# Shaping a nanobody against an MpsC domain protein

The target is the Na+-translocating membrane potential-generating system MpsC domain-containing protein from Pleurocapsales.

Target sequence: MAQNLPTSGQLERNLSQSIQKLYRQELEHSPSKVTCQLFGNQLAIVIEDALTAVEKTLANTEEDSKTVKQLNGAINEAIESKLKTLIEEILAVDVHDILFDSTLKTNRTGAIVTLAQPPQVRNPESIPKNKNGKSNK

Starting nanobody, numbered sequentially rather than by an antibody scheme: EVQLQESGGGLVQAGGSLRLSCAASGSILHFIAEGWYRQAPGKQREVVAVIFESGRAVYVDSVKGRFTISRDNAKNTVYLQMNSLKPEDTAVYYCNVTQHGRPLKGEWGKGTLVTVSS

Predicted starting complex, target first:
């Protein structure tokens, strides 16, 4: 019955809340806002105020932006595998690819996630479609 | 106020191992994160590894798989186990801590010198 499946909006909200929890638990940091949007077989994630206290402090007390960028890269790489697992658990589909990077000046982390297939939802028409679709399966 | 003291540096041949210690003195500390940093002669200080209160550790690419950061809460000490050392690891190594309300403790310490000979 359709009432056992989530809506796309419920999945997006669950992802947003769970990603904030992941940052809090793993990095002792709560982003100010996490936005998740499904489109086609992909997921967009925007994480506002994503830099940890260590990164912010280094940015304020070190003139070498290379050090902050290196640390940010290492943090993102370390969190990526847990992010992949979290997405797969919530959406109940495999993740094929994650593009994951940050803008240090604006304190924002972004991801584009390619899914093996769209998640099962009770409102599939509410997921924006990929306009590149020709009649391939 | 927390005082940090680095130790464990020395001269070692390439391929060897060292364990650095960062002992904190003072009352019970509540860390957000603690990290190891290094500065080679003529270069700027760079991050090596950071461990968060959760136990999650992150490493820069140049040391991944060779170095391990860990914390012993009973001893109020953070360690850096350095294996498979290379001459490019030669540097003065420093620790620092991020705490609630004061992300980095004030001044850097003296550090501990690691020299890796070929």
């Amino acid at each position: 019955m359709a009432q056992n499946l989530p809506t796309s909006g419920q999945l997006e909200r669950n992802l947003s809340q769970s990603i904030q929890k992941l940052y809090r638990q793993e990095l002792e940091h709560s982003p100010s806002k996490v936005t998740c949007q499904l489109f086609g077989n992909q997921l967009a994630i925007v994480i506002e105020d994503a830099l940890t206290a260590v990164e912010k402090t280094l940015a304020n007390t070190e003139e070498d932006s290379k050090t902050v960028k290196q640390l940010n890269g290492a943090i993102n790489e370390a969190i990526e595998s847990k992010l992949k697992t979290l997405i797969e658990e919530i959406l109940a589909v495999d993740v094929h690819d994650i593009l994951f990077d940050s803008t240090l000046k604006t304190n924002r982390t972004g991801a584009i996630v390619t899914l093996a297939q769209p998640p099962q939802v009770r409102n599939p028409e509410s997921i924006p479609k990929n306009k590149n679709g020709k009649s391939n399966k | 106020e927390v005082q940090l003291q680095e130790s464990g540096g020395g001269l070692v041949q390439a391929g060897g191992s060292l364990r650095l210690s960062c002992a904190a003195s003072g009352s019970i500390l509540h860390f957000i994160a603690e990290g190891w940093y290094r500065q080679a002669p003529g270069k700027q200080r760079e991050v090596v590894a950071v461990i968060f209160e959760s136990g999650r550790a992150v490493y820069v690419d140049s040391v991944k798989g060779r170095f391990t950061i860990s914390r012993d809460n009973a001893k109020n000490t953070v360690y850096l186990q350095m294996n498979s050392l290379k001459p490019e690891d030669t540097a003065v190594y420093y620790c620092n801590v991020t705490q609630h309300g004061r992300p980095l403790k004030g001044e850097w310490g003296k550090g501990t010198l690691v020299t890796v000979s070929s």

Every structure and effect described here comes from a computed prediction, not a measurement.

## CDR1 and CDR3

We begin in the nanobody's CDR1, with methionine in place of Glu34. This is predicted to strengthen binding greatly, and the variant becomes the best design so far. Neither side chain holds a contact with the target, so any benefit of removing the charge is probably indirect. Elsewhere, binder Gln44 gains a hydrogen bond to target Asp64 and binder Trp108 settles against target Leu58, while binder Arg56 and Leu104 let go of target Ala78 and Thr57, respectively.

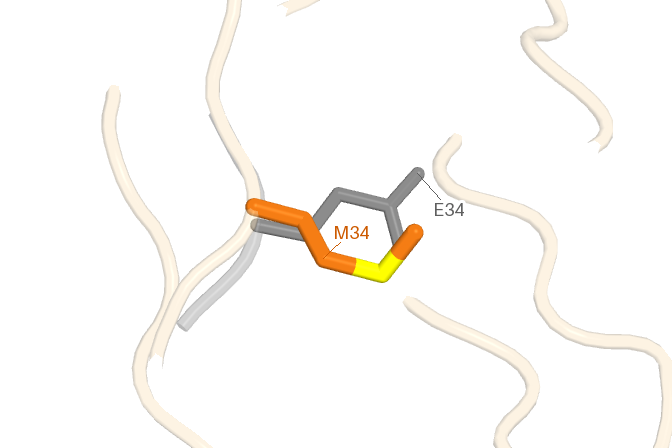
Methionine in place of Glu34, with the old side chain gray and the new one orange; target residues, blue in close-ups, are too distant to appear here. Dashes in these pictures mark polar contacts in a single prediction; the discussion ignores those that don't recur across predictions.

Next come valine in place of Ile32 in CDR1 and, in CDR3, phenylalanine in place of Gln99 and proline in place of Leu104. The variant comes out far behind in the prediction, so we set it aside. Valine only grazes target Glu28, where isoleucine rests firmly, and position 99 has no partner either way. Proline trades target Ala53 for Lys56 and Thr57. This variant alone cannot apportion the blame.

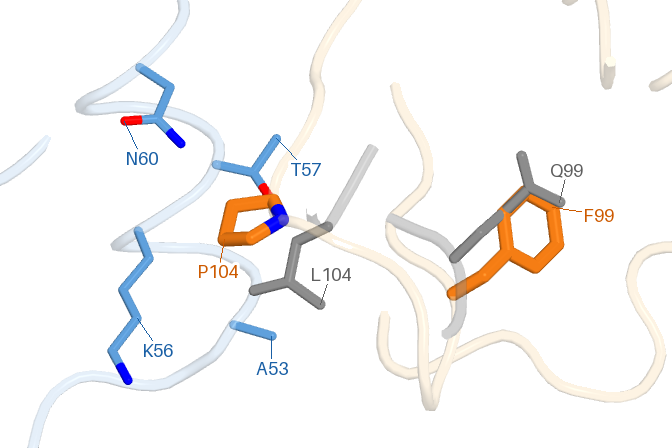
Proline in place of Leu104 and phenylalanine in place of Gln99, with target Ala53, Lys56, Thr57 and Asn60.

What about proline in place of Leu104 by itself? It is predicted to weaken binding and is dropped. Leucine's contact with target Ala53 gives way to a faint touch on Thr57, perhaps because proline is shorter and stiffens the loop. That plausibly explains part of the previous, larger loss.

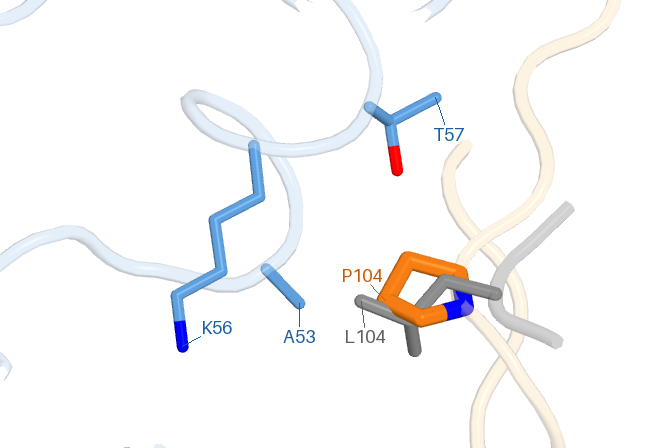
Proline in place of Leu104, with target Ala53, Lys56 and Thr57.

## The loops around target Glu26, Glu28 and Ala78

Now take arginine in place of Ser54 in CDR2, with methionine in place of Leu104. Predicted binding is essentially unchanged, and we keep neither. Serine's hydrogen bond to the backbone of target Glu26 is replaced by one from the arginine's backbone to target Glu28, while methionine lies against target Thr57 instead of Ala53. These may be even trades.

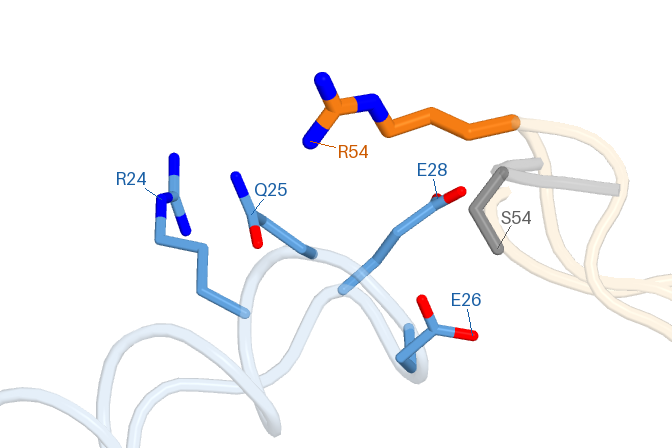
Arginine in place of Ser54, with target Arg24, Gln25, Glu26 and Glu28.

Also in CDR2, tyrosine in place of Ala57 is predicted to weaken binding sharply, so alanine stays. Alanine brushes target Ala78, whereas tyrosine finds no lasting partner, and binder Val47 loses touch with target Thr67. The ring may disturb how the nanobody sits, but the contacts hardly explain so large a loss.

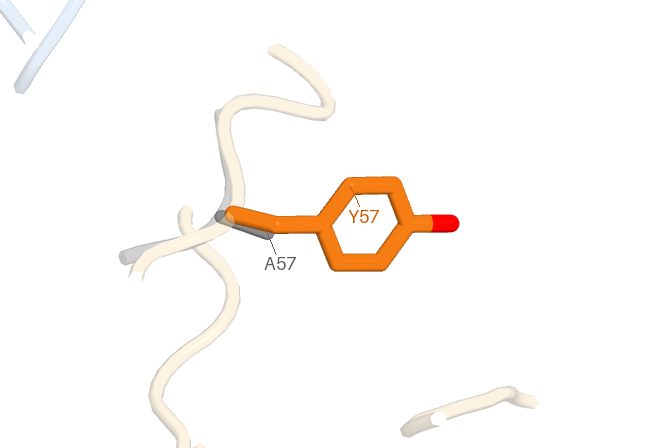
Tyrosine in place of Ala57, with no target residue near enough to draw.

Consider tyrosine in place of Ala33 in CDR1, together with asparagine in place of Glu53 in CDR2. The pair falls far behind in the prediction and is discarded. Tyrosine makes fuller contact with target Val54. Asparagine removes a negative charge beside target Glu28, but also the contact with it. In the framework, binder Tyr37 and Gln44 part from target Thr67 and Asp64. Either change could be responsible.

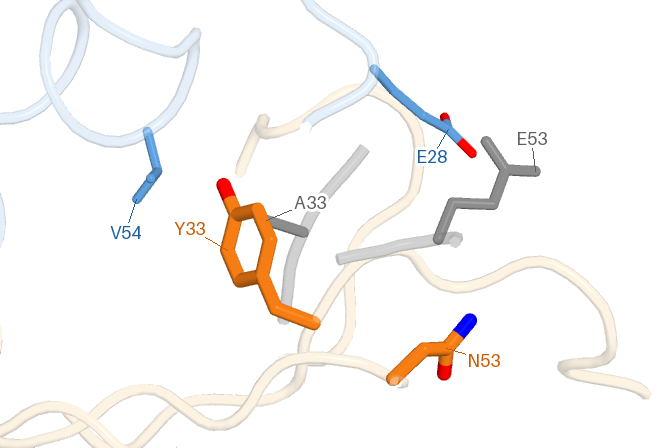
Tyrosine in place of Ala33 and asparagine in place of Glu53, with target Glu28 and Val54.

With lysine in place of Ile32, the variant comes out behind in the prediction, and we retain isoleucine. Both side chains lie against target Glu28, yet lysine forms no salt bridge with it. Among other losses, binder Gln44 gives up its hydrogen bond to target Asp64. A nearby opposite charge apparently is not enough to make lysine useful.

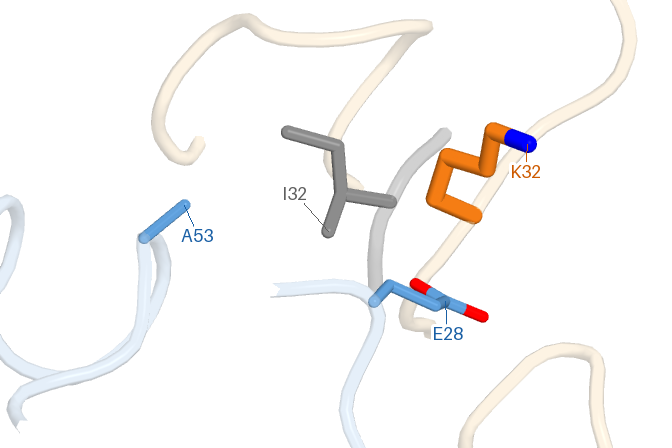
Lysine in place of Ile32, with target Glu28 and Ala53.

Back in CDR2, leucine in place of Arg56 is predicted to strengthen binding, and it joins Met34 in the best design so far. Arginine forms a salt bridge with target Glu26, but also sits near the positive charge of target Lys82. Leucine instead rests against Ala78 on a target helix. Nonpolar contact and relief from repulsion seem to outweigh the lost bridge.

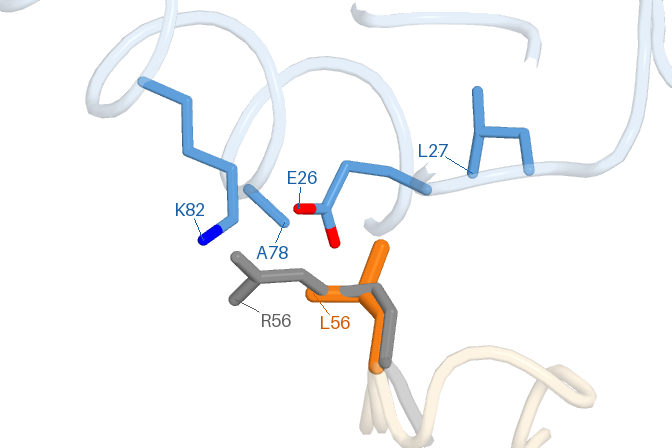
Leucine in place of Arg56, with target Glu26, Leu27, Ala78 and Lys82.

## CDR3 and CDR2 along the target helices

We turn to CDR3, with glutamine in place of His100 and serine in place of Gly106. This variant comes out ahead in the prediction, and both changes are carried forward. Their own contacts are light: glutamine just reaches target Ala53, and serine skims target Thr57 as well as Thr61. Binder Ala33 and Leu104 gain contact with target Val54 and Ala53, so the pair may help by settling its neighbours.

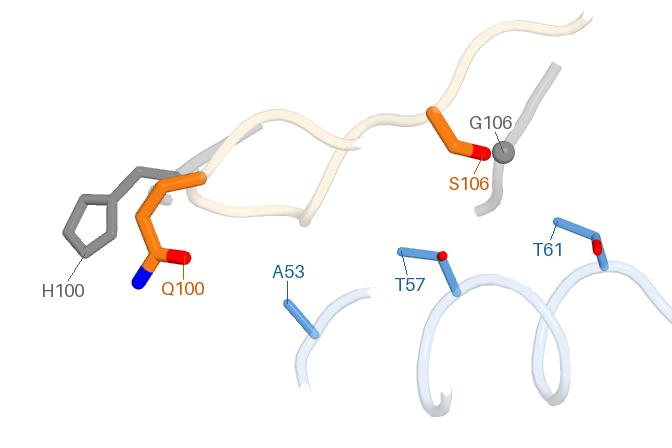
Glutamine in place of His100 and serine in place of Gly106, with target Ala53, Thr57 and Thr61.

In the same loop, glutamate in place of Pro103 leaves predicted binding about where it is, and we do not adopt it. Neither residue engages the target consistently, which may explain the tolerance.

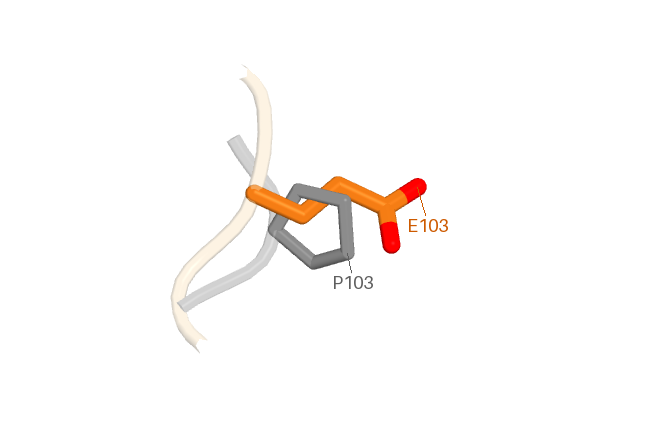
Glutamate in place of Pro103, with no target residue close enough to show.

Suppose we now put arginine in place of Leu56. This is predicted to weaken binding, so leucine remains. The salt bridge to target Glu26 returns, but so does the like charge beside target Lys82, and leucine's contacts with target Ala78 and Lys82 disappear. The preference thus holds with the altered CDR3 too.

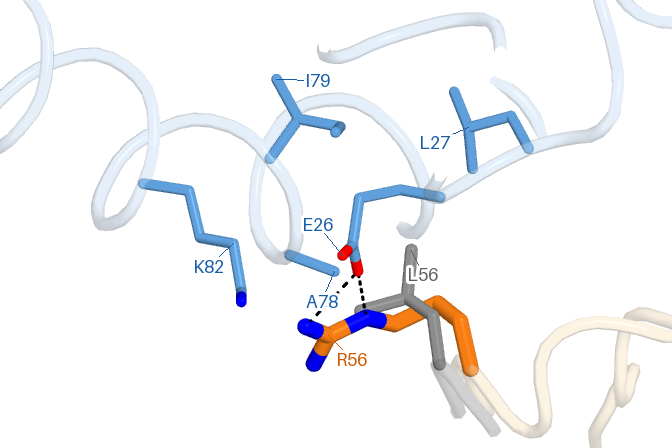
Arginine in place of Leu56, with target Glu26, Leu27, Ala78, Ile79 and Lys82.

Further along CDR2, lysine in place of Tyr59 comes out roughly level in the prediction and is not kept. Ring and charged chain alike only graze target Ala74, suggesting that little depends on this side chain.

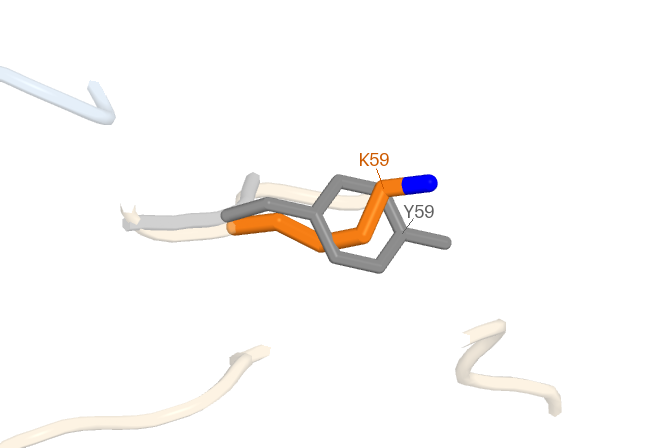
Lysine in place of Tyr59, with no target residue within drawing range.

## Around target Leu27, Val54 and Ile75

Our next variant has threonine in place of Phe52 in CDR2 and alanine in place of Ser106. It is predicted to weaken binding greatly, and we leave it. Phenylalanine spans target Leu27, Val54 and Ile75; threonine keeps only Leu27 and adds a hydrogen bond to the backbone of target Glu26. Its neighbours gain hydrogen bonds too, and alanine sits closer against target Thr57. Lost hydrophobic contact is the likely cause, though the changes are not separated.

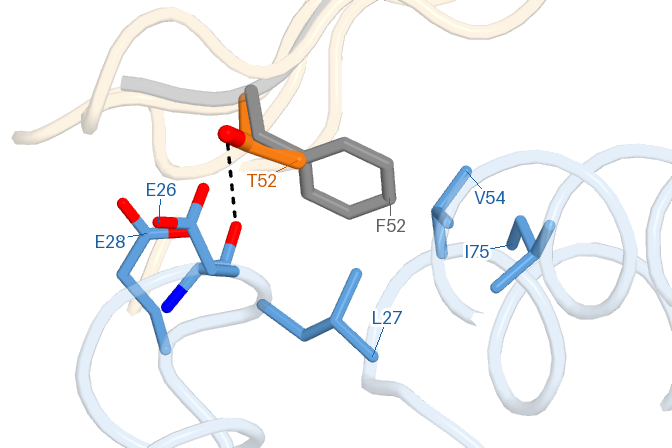
Threonine in place of Phe52, with target Glu26, Leu27, Glu28, Val54 and Ile75.

Now we combine valine in place of Glu53, glutamate in place of Ala57 and, in CDR3, tyrosine in place of Lys105. Together they come out ahead in the prediction, giving a new best design so far. Valine keeps the contact with target Glu28 without facing it with a like charge. Glutamate, like alanine, brushes target Ala78, and tyrosine just reaches target Thr57. Some contacts elsewhere lapse, including binder Val50 with target Leu71. Charge relief is a plausible explanation, but no single change can claim the gain.

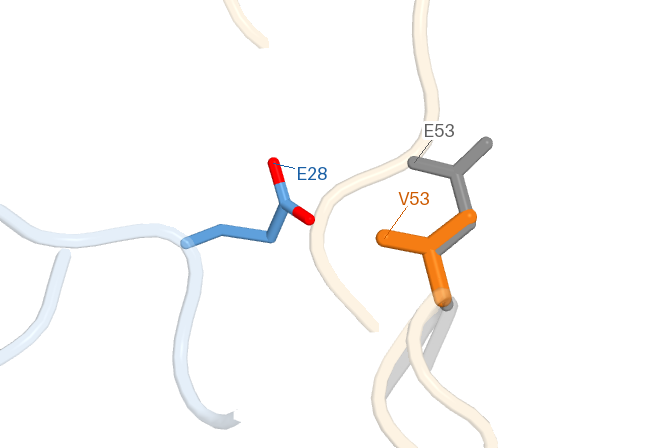
Valine in place of Glu53, with target Glu28.

Leucine in place of Phe52, on its own, is predicted to weaken binding, so the ring stays. Leucine is hydrophobic too, but it holds only target Leu27 and loses Val54 and Ile75. As with threonine, the smaller side chain seems unable to span the patch.

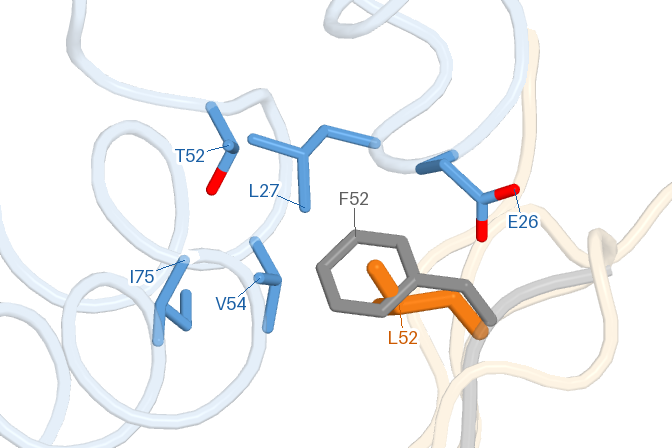
Leucine in place of Phe52, with target Glu26, Leu27, Thr52, Val54 and Ile75.

Then comes valine in place of Ile32 with tryptophan in place of Tyr105. Predicted binding hardly moves, and neither is retained. Valine keeps target Glu28 but loses Ala53, while tryptophan touches target Thr57 as lightly as tyrosine does. New contacts from binder Phe52 to target Thr52 and binder Leu104 to target Lys56 may compensate.

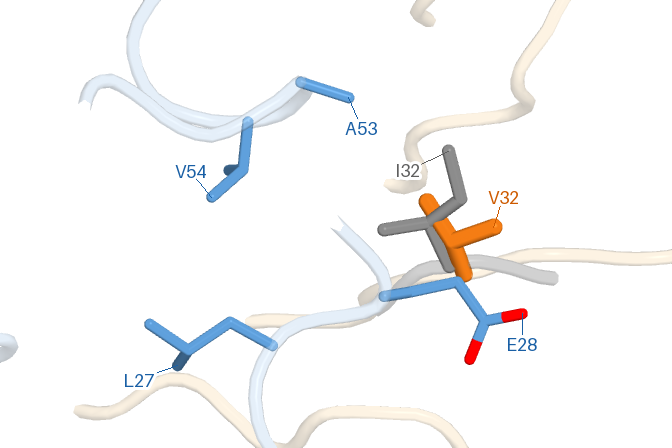
Valine in place of Ile32, with target Leu27, Glu28, Ala53 and Val54.

In CDR2, phenylalanine in place of Val58 comes out far behind in the prediction and is dropped. Valine nestles against target Ala74, Ile75 and Ala78. The ring reaches target Leu71 but gives up Ala78, which suggests that it is too bulky to sit the same way against this helix.

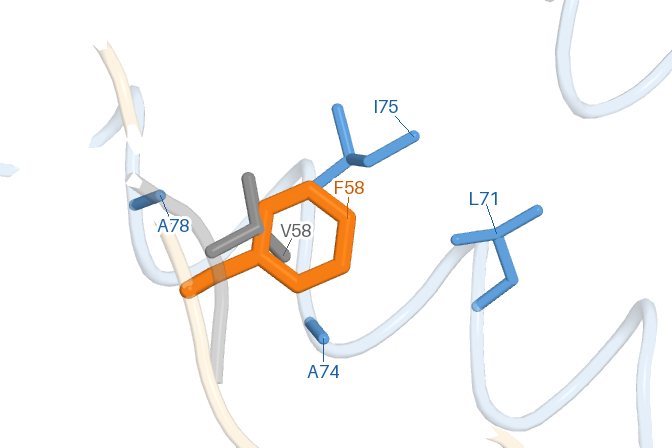
Phenylalanine in place of Val58, with target Leu71, Ala74, Ile75 and Ala78.

## The whole interface

The best design overall carries Met34, Val53, Leu56, Glu57, Gln100, Tyr105 and Ser106. It comes out far ahead of the start in the prediction, with a confidently modelled interface.

Its sequence: EVQLQESGGGLVQAGGSLRLSCAASGSILHFIAMGWYRQAPGKQREVVAVIFVSGLEVYVDSVKGRFTISRDNAKNTVYLQMNSLKPEDTAVYYCNVTQQGRPLYSEWGKGTLVTVSS

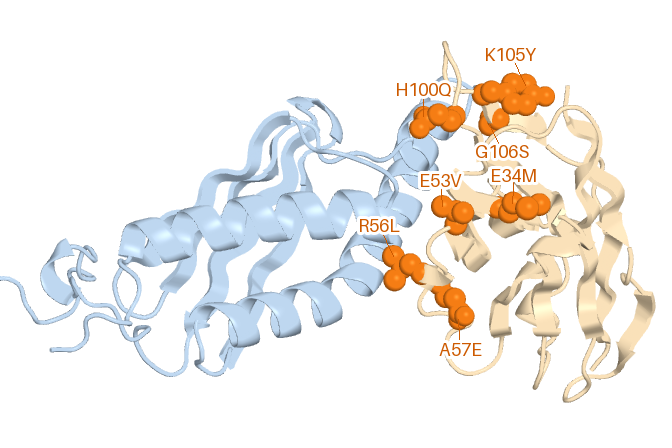
The final complex, with the target pale blue, the binder pale orange and side chains that differ from the start as orange spheres.

So what does this target want? The predictions favor a hydrophobic CDR2 with well-matched sizes: phenylalanine at 52 across target Leu27, Val54 and Ile75, compact valine at 58 against target Ala74, Ile75 and Ala78, and leucine at 56 beside it. They also favor nonpolar Ile32 near target Glu28, Leu104 against target Ala53 and Thr57, and methionine over glutamate at binder position 34, despite its lack of direct contact.

The framework contributes in the model too, though no variant tests it. Binder Tyr37 and Trp108 meet target Leu58, and binder Arg45 and Lys64 form salt bridges with target Glu63 and Glu77.

On the binder, the predictions argue against shrinking position 52, aromatic rings at 57 or 58, proline at 104, lysine at 32 and arginine at 56, even where an acidic target residue nearby seems to invite a positive charge.